# Reading a Nanobody Interface, One Mutant at a Time

Our target was a YwpF-like family protein from Bacillaceae, possibly just one domain of it. The binder was a nanobody, a single antibody domain that reaches its target mostly through three loops, CDR1, CDR2 and CDR3. Everything here, the structures as well as the verdicts on binding, was computed; nobody has measured any of it.

Target: MKTFKLVALQFADKHDKPQPVTLLDGLIINKEDGENHWVLEALLDKEYEVMFQRLMMNKETFKVYATISKKSNDPATLSAVVTHITTIGNRISVLMDGLLTERRTNMSEIVLADLIEKGLSGPQLLTQFRLHLQDKKTTRPSAQ

Starting nanobody: EVQLVESGGGLVQAGGSLRLSCVASGITIEDDYMAWYRQPPGNERDWVATINDIGTNYADSVKGRFTVSRDNAKNTLYLQMNSLEPEDTATYYCWDFDDNIWGQGTLVTVSS

Residues are counted straight along each chain. In the starting model, the nanobody sat across a target helix running from K46 to M57, and also touched K14 and the tail segment R140 to Q144.

CDR2 did much of the work on the helix. The side chain of N52 hydrogen-bonded to the backbone of V50, D53 formed a salt bridge with R54, and I54 packed against Q53, R54 and M57. N57 hydrogen-bonded to E49. From CDR1, Y33 packed on V50 and M51. In CDR3, D99 paired with K14 while W95 lay on P141. The framework helped too: W47 covered K46 and E47, D60 paired with K46, and W102 packed along the tail.

That was our first reference. Each mutant was compared with the reference of its moment, and replaced it only if the model favored the mutant.

## 1. I54G + G55E + D99S

The first mutant changed two neighbors in CDR2 and one residue in CDR3. By the model, it was far less likely to bind, so the reference stayed. I54 had been packing on Q53, R54 and M57, G55 had only grazed V50, and D99 had held K14 through a salt bridge. The mutant had no reliable predicted placement, so we cannot say what the new residues touched. A plausible reason is the combined loss of a greasy side chain at 54 and a negative charge at 99, but the three substitutions were never separated.

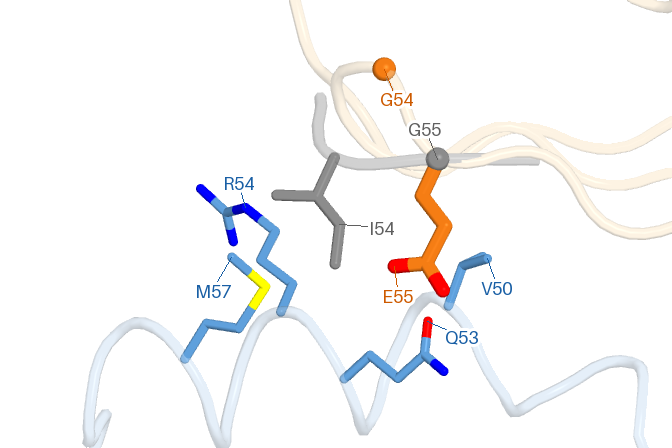
Close-up of I54G and G55E laid onto the earlier pose, with target residues V50, Q53, R54 and M57; the old side chains are gray, the new ones orange and the target's residues blue. Here and below, any dashes link polar atoms that lie close in one sampled model; some don't hold up in repeat predictions, and the text doesn't count them.

## 2. N52V + T56S

Next came two CDR2 substitutions. This mutant was more likely to bind, by the model, and became the new reference. N52 had packed on V50 and hydrogen-bonded to its backbone. V52 gave up that bond, kept the packing and added contact with R54. Position 56 only brushed V50, before and after. Valine's greasy surface may suit V50, though the contacts also showed losses: Y33 no longer packed on V50, and D60 lost its hydrogen bond to N90. The gain belongs to the pair.

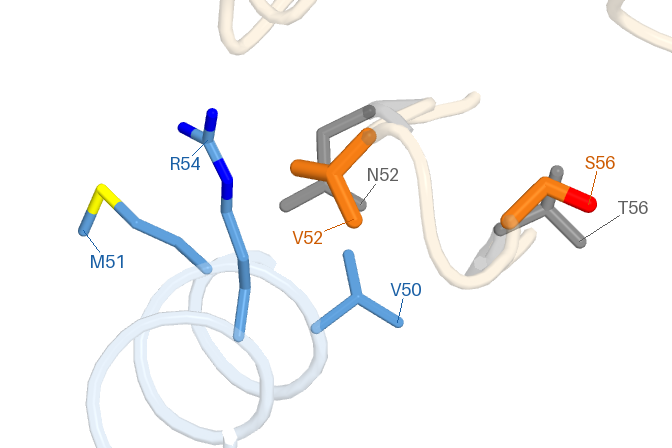
Close-up of N52V and T56S, with target residues V50, M51 and R54.

## 3. Y33F + T50S + V52P

This mutant combined one CDR1 substitution with two in CDR2. The model made it far less likely to bind, and the reference was kept. Before the change, Y33 packed on M51, T50 on V50, and V52 on V50 and R54. Afterwards, no trustworthy pose remained to compare. Proline restricts the backbone, so V52P may have disturbed the CDR2 loop; that is an inference, since three residues changed together.

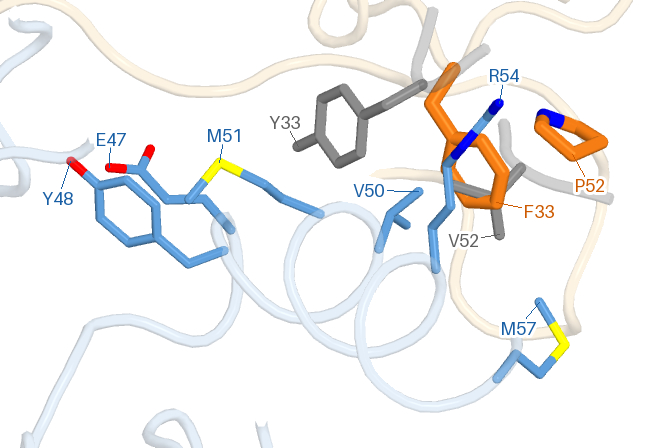
Close-up of Y33F and V52P, with target residues E47, Y48, V50, M51, R54 and M57.

## 4. Y33M + N57M

Here methionine went into both CDR1 and CDR2. The mutant was less likely to bind, by the model, and was set aside. M33 still packed on M51, just as Y33 had. The clearer change was at 57, where the asparagine side chain had hydrogen-bonded to the backbone of K46. M57 packed on E49 and V50 instead. Trading a polar contact for a greasy one beside charged residues may have cost something, but the pair leaves the blame undivided.

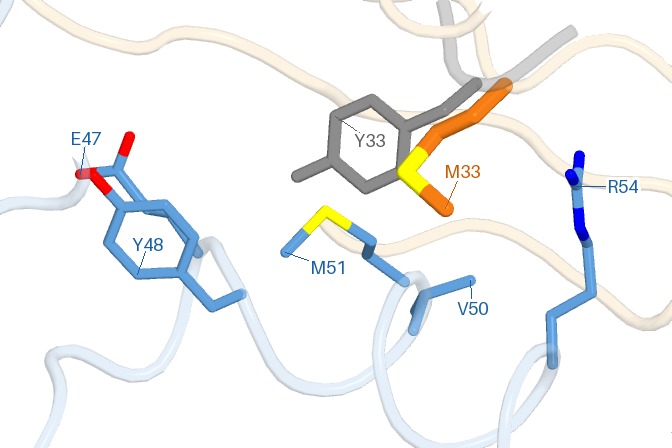
Close-up of Y33M, with target residues E47, Y48, V50, M51 and R54.

## 5. D31N + Y33F

Both substitutions lay in CDR1. This mutant came out more likely to bind in the prediction, and it took over as the reference. Residue 31 held R54 through its own backbone, and that hydrogen bond survived the swap of side chain. F33 kept the packing on M51 and added Y48, while F97 in CDR3 gained contact with V21. The extra packing by phenylalanine may have helped, although D31N changed at the same time.

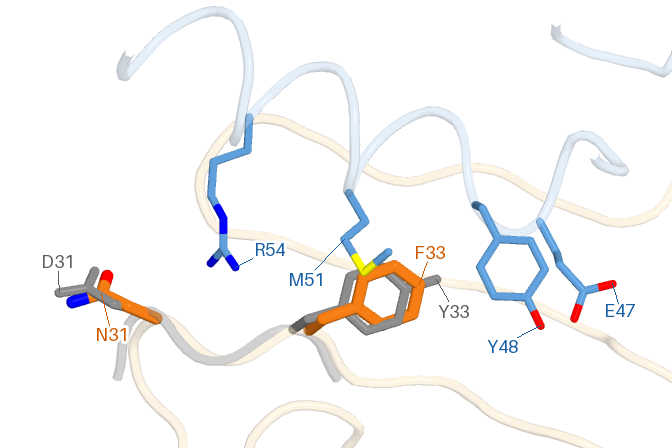
Close-up of Y33F and D31N, with target residues E47, Y48, M51 and R54.

## 6. V52N

A single substitution this time, putting asparagine back at position 52. By the model the mutant was more likely to bind, and it became the reference. V52 had packed on V50. N52 did the same and regained its side-chain hydrogen bond to the V50 backbone. Around it, F33 now reached V50, and D53 packed on R54. The recovered polar contact is a reasonable explanation. Yet the opposite swap had been part of a favored pair earlier, when residue 33 was tyrosine, so the value of N52 may depend on its surroundings.

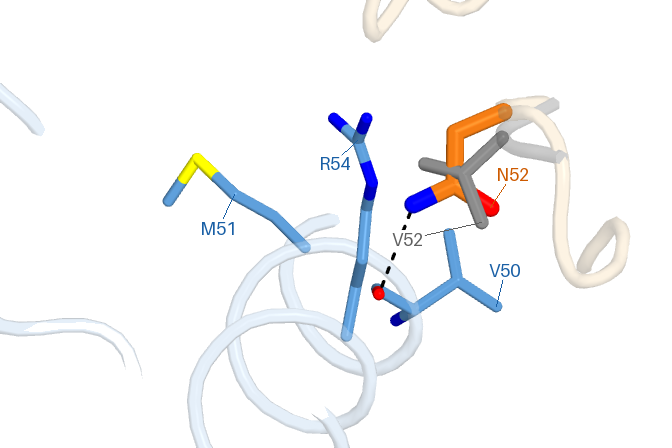
Close-up of V52N, with target residues V50, M51 and R54.

## 7. F33N + I54V + N100A

One substitution fell in each CDR. The model rated this mutant more likely to bind, and it became the reference. N33 kept only the packing on M51, losing Y48 and V50. V54 still covered R54 and M57 but let go of Q53, and A100 stayed against Q19. Elsewhere, R45 packed on A143 and N52 added R54, while F97 lost F11. These contacts do not clearly explain the gain, and the three substitutions must share it.

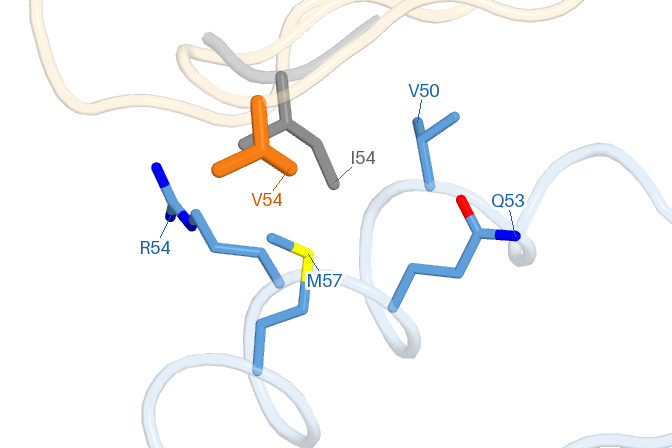
Close-up of I54V, with target residues V50, Q53, R54 and M57.

## 8. N33I + N52F

This mutant placed greasy residues in CDR1 and CDR2. It was far less likely to bind, by the model, so the reference held. N33 had packed on M51; N52 had packed on V50 and R54 and hydrogen-bonded to the V50 backbone. No dependable pose survived. Phenylalanine is bulkier than asparagine and cannot replace that side-chain hydrogen bond, which may be the trouble, but I33 cannot be cleared.

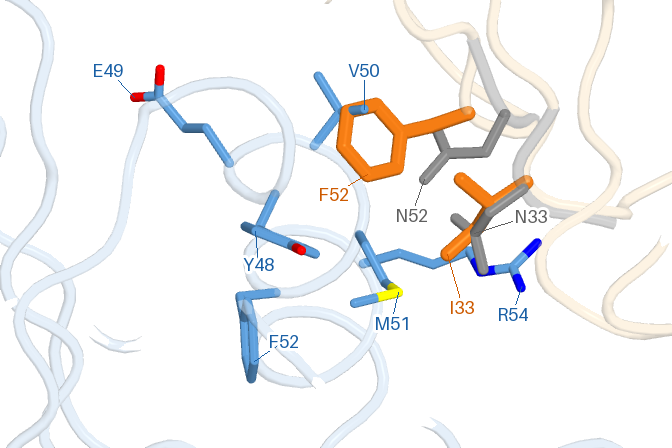
Close-up of N52F and N33I laid onto the earlier pose, with target residues Y48, E49, V50, M51, F52 and R54.

## 9. D53Q + N57K + D98F

Two CDR2 substitutions joined one in CDR3. Again the mutant was far less likely to bind, in the model's view, and was dropped. D53 had formed a salt bridge with R54, N57 had hydrogen-bonded to E49, and D98 had packed on K14 while the two backbones bonded. The new contacts could not be placed with confidence. Two negative charges vanished near a basic part of the target, which probably hurt, though no single substitution was isolated.

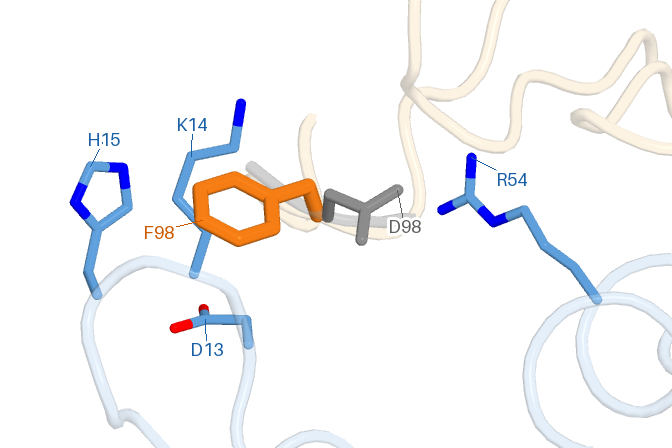
Close-up of D98F laid onto the earlier pose, with target residues D13, K14, H15 and R54.

## 10. D32Y + N57K

Lysine appeared at 57 once more, now alongside a CDR1 substitution. By the model this mutant was far less likely to bind, leaving the reference unchanged. D32 had made a salt bridge with K14, and N57 a hydrogen bond to E49. The prediction offered no firm pose. Tyrosine cannot supply the negative charge that faced K14, a likely part of the problem, while K57 brought a positive charge whose separate effect remains unknown.

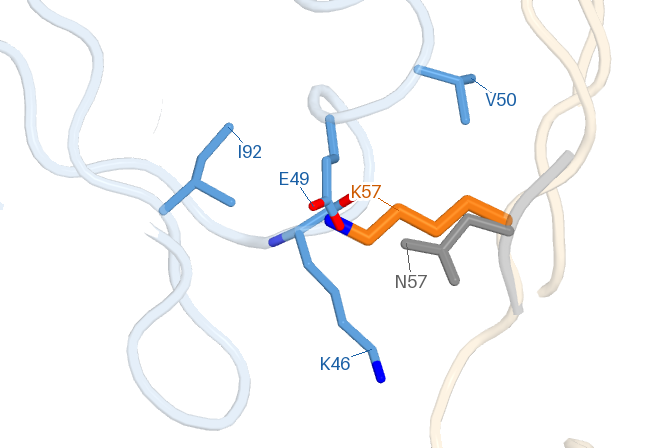
Close-up of N57K laid onto the earlier pose, with target residues K46, E49, V50 and I92.

## 11. N57W

Only CDR2 position 57 changed. The mutant was far less likely to bind, according to the model, and here the effect belongs to one substitution. The pose was still readable: W57 packed on K46, E49 and V50, but the hydrogen bond to E49 was gone. So were the Y58 backbone's hydrogen bond to K46 and W102's packing on S142. D98 picked up a salt bridge with R54. More packing did not mean a better prediction; tryptophan's bulk probably displaced useful neighbors.

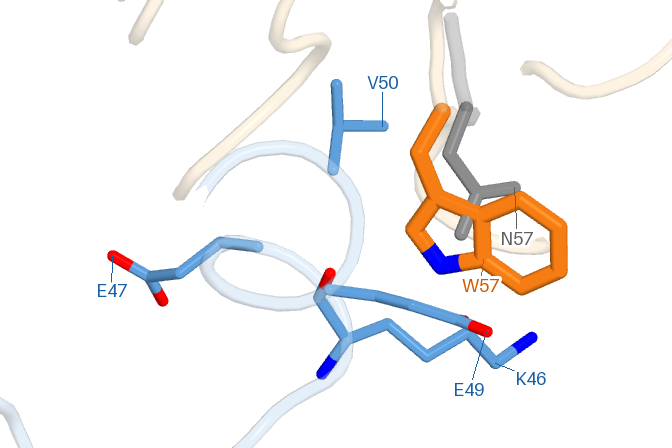
Close-up of N57W, with target residues K46, E47, E49 and V50.

## 12. N33Y + D99Y

Tyrosine entered both CDR1 and CDR3. This mutant was far less likely to bind, by the model, and the reference stood. N33 had packed on M51. D99 had done more: packing on K14, a salt bridge with it, and a hydrogen bond to H15. No confident arrangement replaced them. Since tyrosine had been acceptable at 33 in earlier references, losing the charge at 99 is the likelier culprit, but that remains an inference.

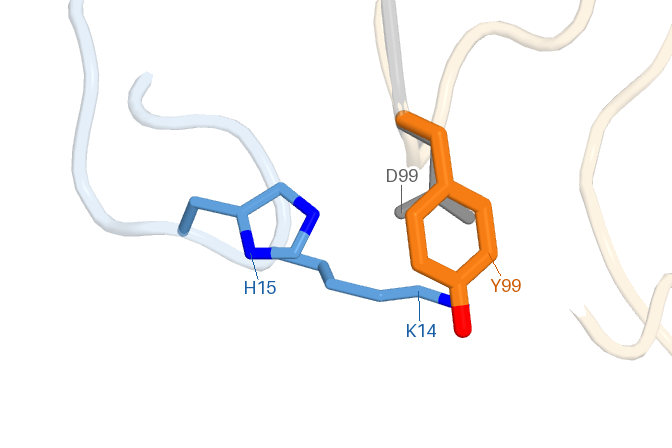
Close-up of D99Y laid onto the earlier pose, with target residues K14 and H15.

## 13. T50H + N52Y + A59D

All three substitutions were in CDR2. The prediction made the mutant far less likely to bind, and it was not carried forward. T50 had hydrogen-bonded to the E47 backbone and packed on V50; N52 had bonded to the V50 backbone and packed on V50 and R54. A59 had merely skimmed K46. Larger side chains at 50 and 52 may have crowded the helix, though without a reliable pose we could not check.

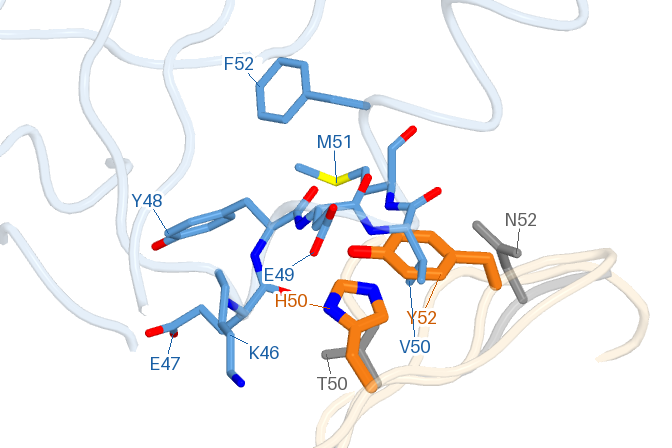
Close-up of N52Y and T50H laid onto the earlier pose, with target residues K46, E47, Y48, E49, V50, M51 and F52.

## 14. S56A + N57S

Two small residues went into CDR2. By the model the mutant was about as likely to bind as the reference, which was therefore retained. A56 grazed V50 much as S56 had. S57 lost the hydrogen bond to E49 and only skimmed K46, E49 and V50. The Y58 backbone bond and the D60 salt bridge, both to K46, disappeared as well. The contacts alone would suggest a loss, and they do not explain the near tie.

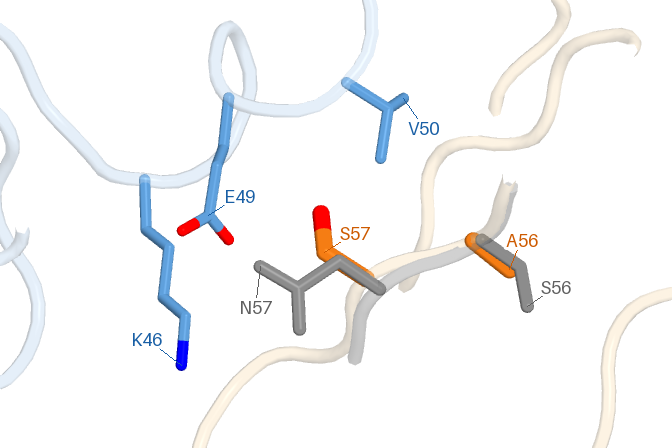
Close-up of N57S and S56A, with target residues K46, E49 and V50.

## 15. N33L + V54A + D98E

This mutant touched all three CDRs. It was far less likely to bind, by the model, and the reference remained. N33 had packed on M51, V54 on R54 and M57, and D98 on K14 with a backbone-to-backbone hydrogen bond. None of the replacements had a dependable pose. Alanine offers less greasy surface than valine, which may have weakened position 54. Glutamate kept the negative charge at 98, so charge loss there cannot be the reason.

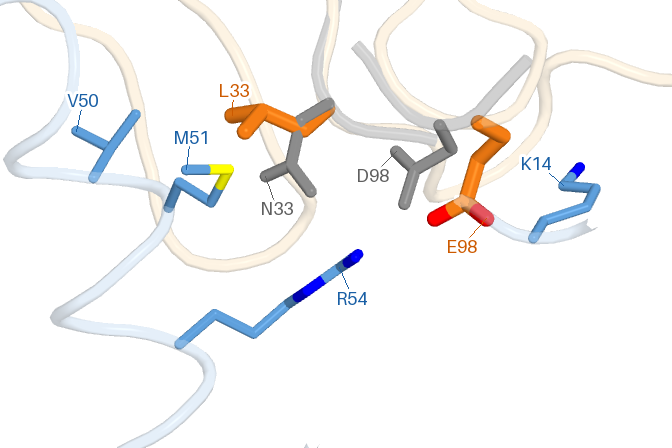
Close-up of D98E and N33L laid onto the earlier pose, with target residues K14, V50, M51 and R54.

## 16. T28L + N57Q + D98S

Again one substitution fell in each CDR. The model called this mutant far less likely to bind, so nothing was carried forward. T28 had barely met K14, N57 had hydrogen-bonded to E49, and D98 had packed on K14 and bonded to it backbone to backbone. The mutant's own contacts were too uncertain to read. Removing the negative charge at 98, near K14, may have contributed, but the test does not isolate it.

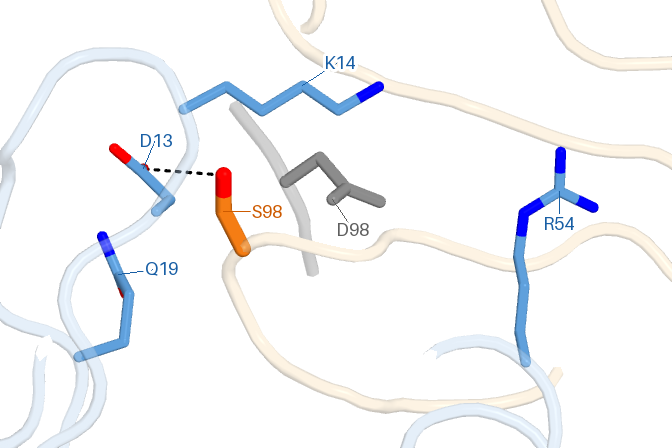
Close-up of D98S, with target residues D13, K14, Q19 and R54.

## 17. D32N + N52D + A100N

One last combination across the three CDRs. By the model, it was far less likely to bind, and the reference stood. D32 had paired with K14, N52 had bonded to the V50 backbone and packed on V50 and R54, and A100 had packed on Q19. No firm pose followed. Asparagine at 32 removes the charge that faced K14, a plausible reason, although the other two substitutions may have contributed.

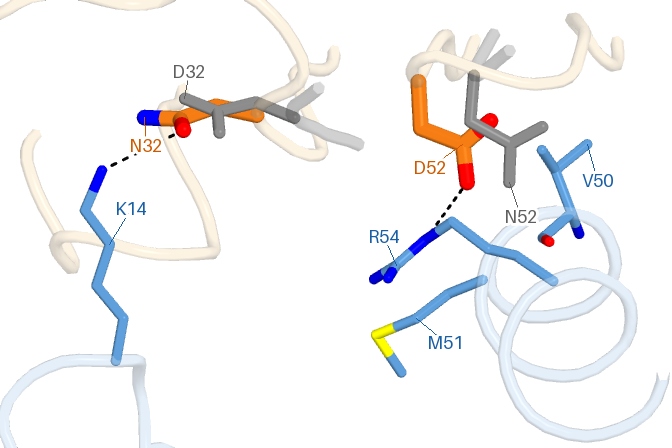
Close-up of N52D and D32N, with target residues K14, V50, M51 and R54.

## The final design

The best design was the mutant from trial 7. Relative to the start it carried D31N + Y33N + I54V + T56S + N100A, with N52 restored. The model rated it far more likely to bind than the starting nanobody, with a confidently predicted interface.

Final nanobody: EVQLVESGGGLVQAGGSLRLSCVASGITIENDNMAWYRQPPGNERDWVATINDVGSNYADSVKGRFTVSRDNAKNTLYLQMNSLEPEDTATYYCWDFDDAIWGQGTLVTVSS

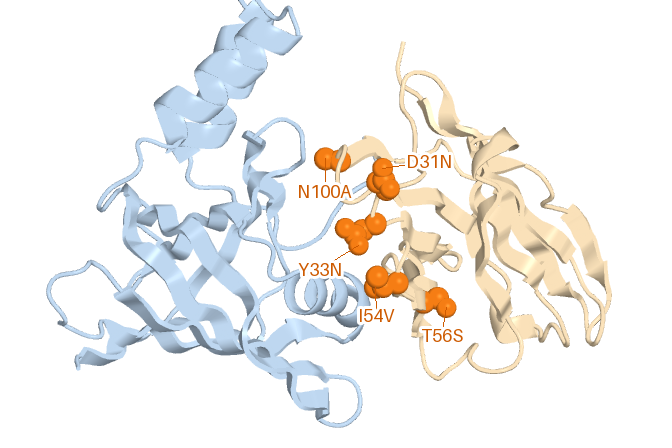
The whole final complex, with the target in pale blue, the binder in pale orange and the side chains that differ from the start as orange spheres.

## What this target wants from a binder

The predictions favor negative charge facing the target's basic residues: D32 and D99 toward K14, and D53 toward R54. Every mutant that removed one of these fared far worse, though always with other changes. D98 also looks worth keeping, but for more than its charge, since the mutant with glutamate there failed too.

Against the helix, the predictions favor a compact residue at 52 that packs on V50. Asparagine adds a hydrogen bond to the backbone; valine was also tolerated, while proline, phenylalanine, tyrosine and aspartate appeared only in disfavored combinations. T50 is best left alone on present evidence. Position 54 seems to want a branched, greasy side chain, valine or isoleucine, against R54 and M57; glycine and alanine came in losing mutants.

At 57, keep it small and polar. Asparagine served well, serine came out even alongside S56A, and tryptophan is the clearest thing to avoid because it was tested alone. Position 33 is subtler: tyrosine, phenylalanine and asparagine each sat in a reference, so its best residue seems to depend on its neighbors. Finally, the framework contacts of W47 and W102, with W95 in CDR3, support the pose on the helix and tail, but they were never varied, so their importance remains an assumption.